# A minibinder for Q553D3, mutation by mutation

The target was the protein with UniProt accession Q553D3.

Target sequence: NRFKSVNELYSTELSYLNSLLILRDFYFIPMEVEARVTKLFKSEEINKVFSNLKSILQISTEITHLLEERLSVSPVKIGDIFVKFAPIFKIYVEYVNNFDKVAPQLKAMTENPQSKKFFSEQRNKSRVATDINSLLIMPVQRCPRYELLLREILKHTQEDHVEFKNIKSAYESIKDINKYINDR

Starting binder sequence: SRVKLFIGVDGDSPEKLEEFAERVIEEARKLAEKLGGKIRVEVLYDGNTLFIVITIKGLTPEEAKEIAERLEELAEELAKKLGLMVYIIEEIKK

Backbone model:
Amino acid sequence: NRFKSVNELYSTELSYLNSLLILRDFYFIPMEVEARVTKLFKSEEINKVFSNLKSILQISTEITHLLEERLSVSPVKIGDIFVKFAPIFKIYVEYVNNFDKVAPQLKAMTENPQSKKFFSEQRNKSRVATDINSLLIMPVQRCPRYELLLREILKHTQEDHVEFKNIKSAYESIKDINKYINDR
Amino acid sequence: SRVKLFIGVDGDSPEKLEEFAERVIEEARKLAEKLGGKIRVEVLYDGNTLFIVITIKGLTPEEAKEIAERLEELAEELAKKLGLMVYIIEEIKK
């Protein structure tokens, strides 16, 4: 039903945000500290791995906050959020275009045993079994996932529902952004 | 009432992005002070992109709507003059 599909959008956004926070707090920030203190990493290596992660994190933080607010009010209206955020998702182009460089960069870095130990230790501290590569691909997958989630919500939204026009517009806008990201 | 503006700005001139931020934030602070509202501003620069989050609380519903409209107009006019792309999301709550 519609309520279930809207809740899935929210719950997967919260899970996505938590994964981005793990990347920031257990990898990005500690790697910047090591780059400054021990010189284990160079800033350019860190930037190649994470690209514009901070921007993506900010967007997901705001979407999560808006969804939480909207789910607490009846009737639930979320389509306008994605209509408005769709143009902002253009910043995902940089992350997606950089992603084919991430795995080779991480492989090169972990040839150093001290770096390999660092990544193992940070993974243990995060208490998440997922490795950094599996976390880093999540932004690549998120915009396509929004399209599928919005399509499912639209499927369960009757044409006379107050949200029909906004959900349809949201779906079309995200579809257009995914094409834009893919063509670049 | 509370007004929240999330402003995303794209451009290839750090100087113009900074000018945009300074002028928009200055106007937001002036309007909040004039109406007795409490303002919070968060700024993030990320390459050629700038994000500004402005929150103003303690307004009447009419004041919240007026501030949102004036800041949106300023942001759009300023972006056009500076050759920047701007994306604005506003939320007004009781």

All structures and binding outcomes described here were predicted by computer, and none was measured in an experiment.

## Step 1: Leu44 to Asp

Mutating binder Leu44 to Asp was worth a look, because it impaired predicted binding. On strand 2, the leucine had rested against target Gln58, whereas the variant could not be placed reliably. Trading a greasy side chain for a short, charged one probably removed useful packing. The starting design remained the parent, the best design so far.

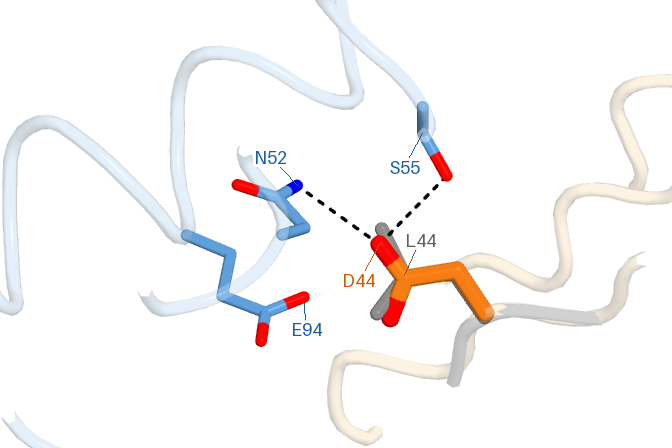
Leu44 to Asp, with the old binder overlaid on the new pose, the old side chain gray, the new one orange, and target Asn52, Ser55 and Glu94 blue. Each close-up shows one of several predicted models, with close polar atoms joined by dashes; some don't hold up in repeat predictions, and the text doesn't count them.

## Step 2: Phe6 to Ser

With binder Phe6 changed to Ser, predicted binding stayed about where it was. The strand 1 ring had touched target Glu62, Phe85 and Ile88, and the serine variant had no dependable pose, so the contacts did not explain this tolerance. The parent kept Phe6.

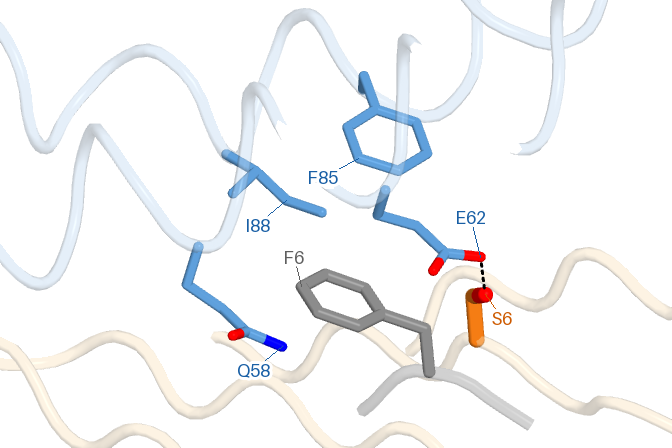
Phe6 to Ser, with target Gln58, Glu62, Phe85 and Ile88.

## Step 3: Asp46 to Tyr and Tyr87 to Phe

Predicted affinity went down slightly for the binder combining Asp46 to Tyr with Tyr87 to Phe. Asp46, on strand 2, had contacted target Asn52 and formed hydrogen bonds to target Ser55, including its backbone. Tyr87, on strand 4, had lain against target Pro87 and Ile88. The variant's placement was uncertain. Lost hydrogen bonding was a plausible cost, but neither mutation could be blamed alone, and both were dropped.

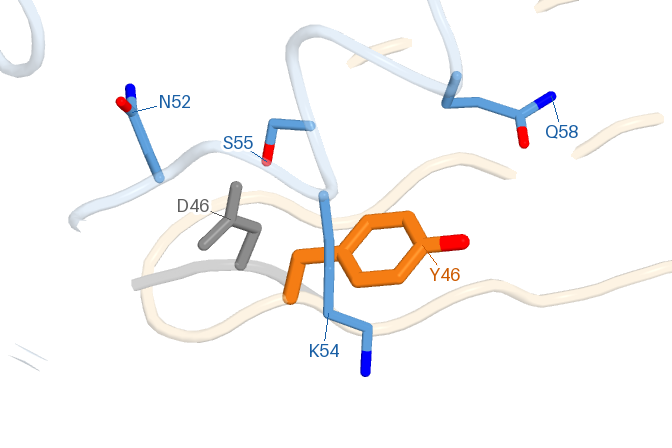
Asp46 to Tyr, with target Asn52, Lys54, Ser55 and Gln58.

## Step 4: Tyr45 to Glu and Tyr87 to Trp

For modelled binding, changing binder Tyr45 to Glu and Tyr87 to Trp was beneficial. Tyr45, on strand 2, had made no lasting contact, and the glutamate only grazed target Lys54. Trp87 kept the contacts with target Pro87 and Ile88 and also reached Ile91. Its larger ring may have covered this hydrophobic patch better, although the two mutations were not tested separately. Both entered the parent.

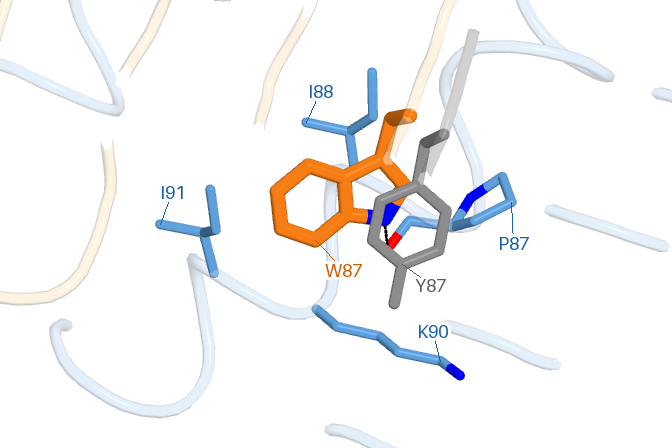
Tyr87 to Trp, with target Pro87, Ile88, Lys90 and Ile91.

## Step 5: Asp46 to Ser

According to the model, binder Asp46 to Ser likely diminished binding greatly. In this parent, the aspartate had touched target Asn52 and Lys54 while hydrogen bonding to Ser55. No trustworthy pose emerged for the variant. Serine, shorter and uncharged, probably could not reproduce the carboxylate's interactions, and Asp46 stayed.

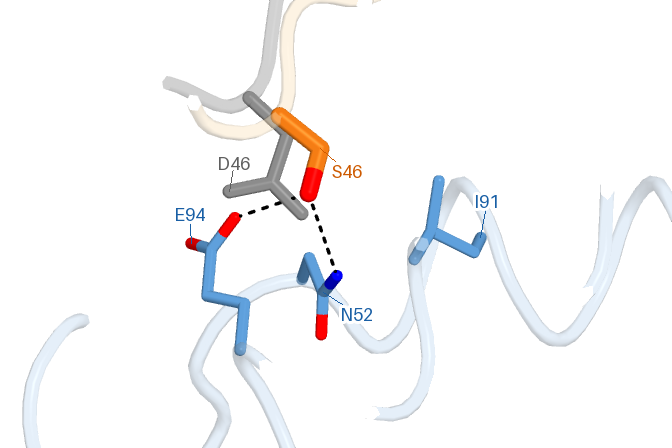
Asp46 to Ser, with the old binder overlaid on the new pose beside target Asn52, Ile91 and Glu94.

## Step 6: Thr49 to Ser

In silico, binder Thr49 to Ser was expected to lower affinity sharply. The threonine, on strand 3, had only brushed target Ser55, yet removing its methyl group left the binding arrangement unresolved. So faint a contact did not account for so large a loss. The parent was unchanged.

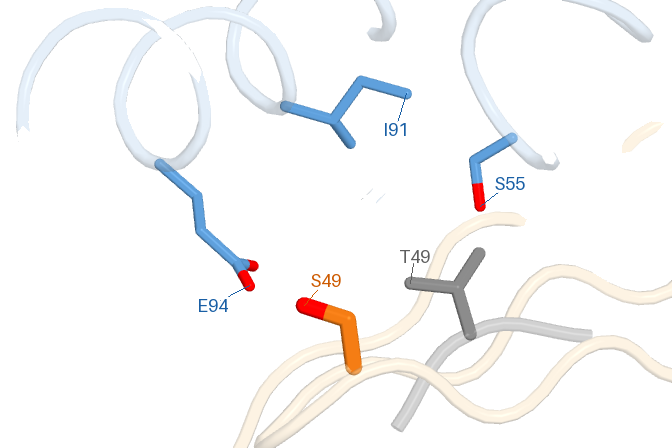
Thr49 to Ser, with target Ser55, Ile91 and Glu94.

## Step 7: Thr49 to Asn

Binder Thr49 to Asn deserved attention, because it severely impaired computed binding. An amide replaced the side chain that had skimmed target Ser55, and the complex could not be modelled with confidence. Threonine suits β-strands better than asparagine or serine does, so local shape may have contributed, but the contacts offered no explanation. The mutation was discarded.

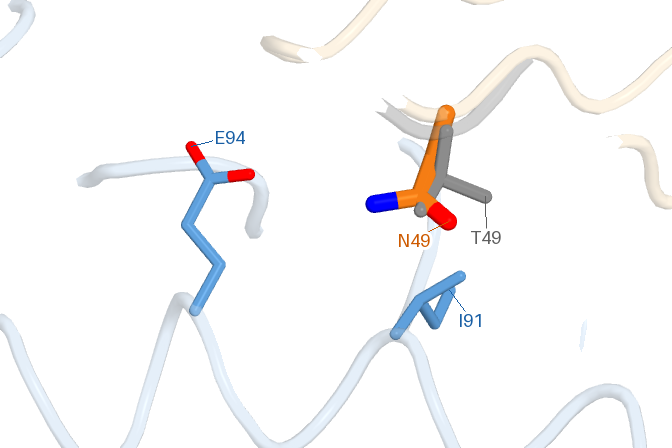
Thr49 to Asn, with the old binder overlaid on the new pose beside target Ile91 and Glu94.

## Step 8: Trp87 to Thr

When binder Trp87 was changed to Thr, predicted binding fell steeply. The indole ring had spanned target Pro87, Ile88 and Ile91, while the variant found no convincing position. A small, partly polar side chain presumably could not cover that nonpolar surface. The parent retained Trp87.

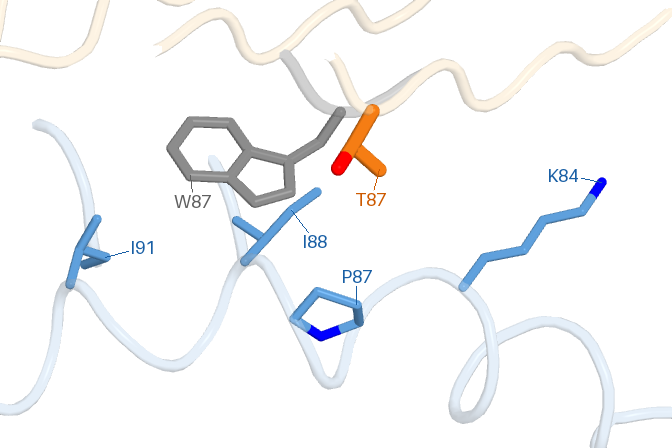
Trp87 to Thr, with target Lys84, Pro87, Ile88 and Ile91.

## Step 9: Gly8 to Met

Predicted affinity for the binder's Gly8 to Met variant went up greatly. The glycine, on strand 1, had made no stable contact, whereas methionine reached target Ile88. Binder Phe6 also gained a contact with target Ile59, although binder Trp87 lost its contact with target Pro87. The flexible, nonpolar side chain probably filled space that glycine had left empty. This variant became the parent.

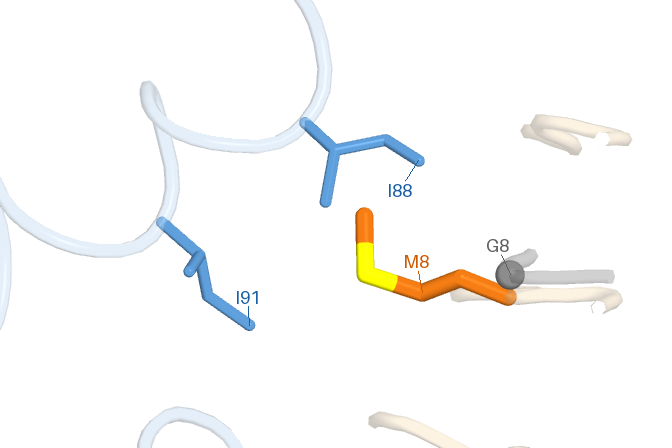
Gly8 to Met, with target Ile88 and Ile91.

## Step 10: Lys4 to Ala

For computed binding, binder Lys4 to Ala was highly detrimental. The strand 1 lysine had formed a salt bridge with target Glu62. Alanine has neither the charge nor the reach for that pairing, which may explain both the loss and the variant's uncertain placement. The parent stayed as it was.

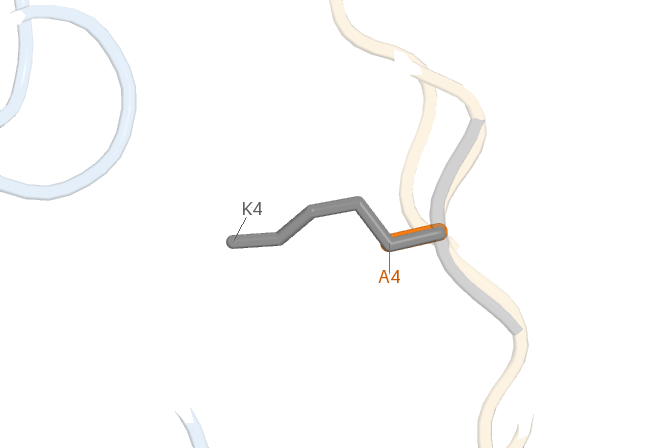
Lys4 to Ala, with the old binder overlaid on the new pose and no target residue close enough to draw.

## Step 11: Lys4 to Gln and Trp87 to Val

The model suggested that binder Lys4 to Gln and Trp87 to Val together likely weakened binding severely. Lys4 had paired with target Glu62 and Trp87 had leaned on target Ile88, but the variant yielded no reliable complex. Glutamine removed a charge and valine removed a broad ring, so either or both could have been responsible. Neither was carried forward.

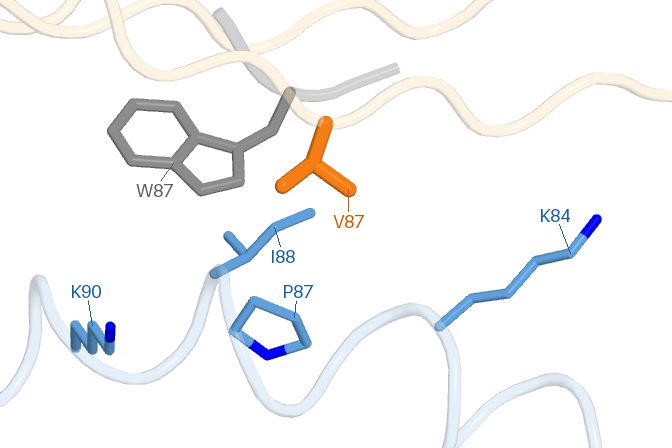
Trp87 to Val, with target Lys84, Pro87, Ile88 and Lys90.

## Step 12: Lys4 to Arg and Asp10 to Glu

In silico, binder Lys4 to Arg with Asp10 to Glu was expected to raise affinity. Arg4 preserved the salt bridge to target Glu62 and added contact with target His65. Further along strand 1, Asp10 had lacked a steady partner, but Glu10 formed a salt bridge with target Lys90. Both mutations kept their charge while extending their reach, a plausible source of the gain, though their shares could not be separated. Both joined the parent.

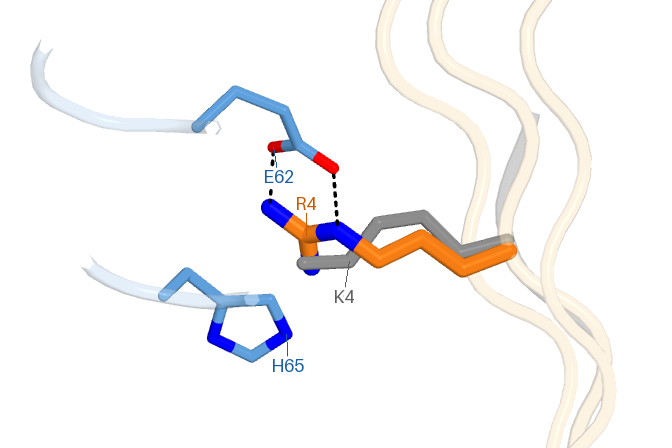
Lys4 to Arg, with target Glu62 and His65.

## Step 13: Glu91 to Tyr

Binder Glu91 to Tyr merited a look, because it greatly impaired predicted binding. On strand 4, the glutamate had touched target Leu66 and formed a salt bridge with Arg70, despite lying near the target's like-charged Glu69. Tyrosine kept the Leu66 contact and hydrogen bonded to target Glu62, but gave up the bridge.

Elsewhere, binder Arg4, Phe6 and Met8 lost contacts with target His65, Ile59 and Ile91, respectively, and binder Asp46 came near the similarly negative target Glu94. New contacts from binder Val53 and Trp87 to target Gln58 and Pro87 apparently did not compensate. The parent kept Glu91.

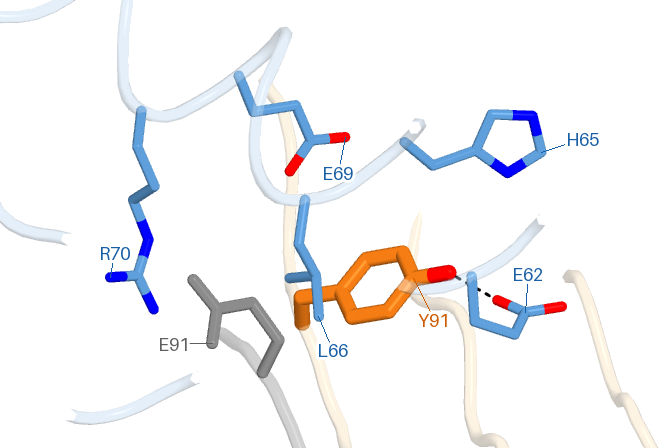
Glu91 to Tyr, with target Glu62, His65, Leu66, Glu69 and Arg70.

## Step 14: Thr49 to His

With binder Thr49 changed to His, predicted binding went up slightly. Where threonine had just grazed target Ser55, histidine settled against target Ile91. Binder Trp87 regained target Pro87, while binder Glu45 lost a backbone hydrogen bond to target Lys54. The ring may have supplied packing that serine and asparagine could not, although those were tried in an earlier parent. His49 was kept.

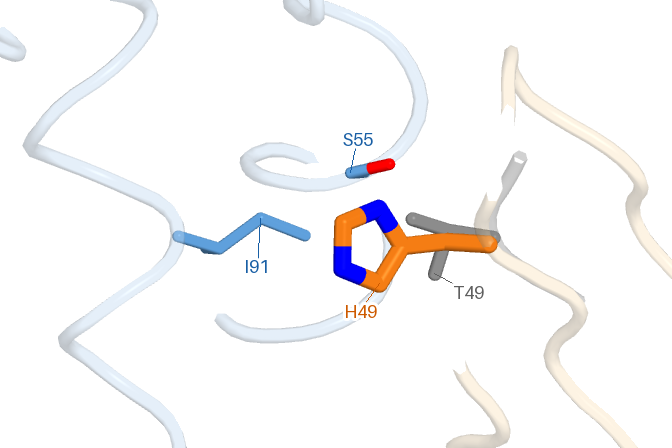
Thr49 to His, with target Ser55 and Ile91.

## The resulting design

The best design came from step 14 and was predicted to bind far better than the start. It carried Lys4 to Arg, Gly8 to Met, Asp10 to Glu, Tyr45 to Glu, Thr49 to His and Tyr87 to Trp.

Final binder sequence: SRVRLFIMVEGDSPEKLEEFAERVIEEARKLAEKLGGKIRVEVLEDGNHLFIVITIKGLTPEEAKEIAERLEELAEELAKKLGLMVWIIEEIKK

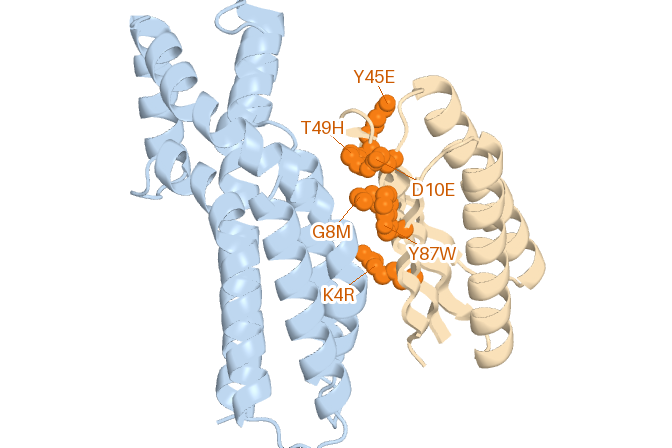
The whole final complex, with the target pale blue, the binder pale orange, and side chains that differ from the start as orange spheres.

## What this target wants from a binder

The predictions favored substantial nonpolar or aromatic side chains against the target's helical patch around Pro87, Ile88 and Ile91: binder Met8, Trp87 and, more modestly, His49. Binder Phe6, Phe51 and Ile89 extended that surface, although serine was tolerated at position 6 in the starting design. Nearby, the models preferred binder Leu44 against target Gln58 and binder Asp46 hydrogen bonded to target Ser55.

Around this core, they favored long, complementary charges, with binder Arg2, Arg4, Glu10 and Glu91 paired with target Glu69, Glu62, Lys90 and Arg70, respectively. Arg2 was never varied, and Arg4 and Glu10 were only tested together.

In the binder, the predictions argued against removing the charge at positions 4, 46 or 91, shrinking the side chain at 87, and placing aspartate at 44 or serine or asparagine at 49.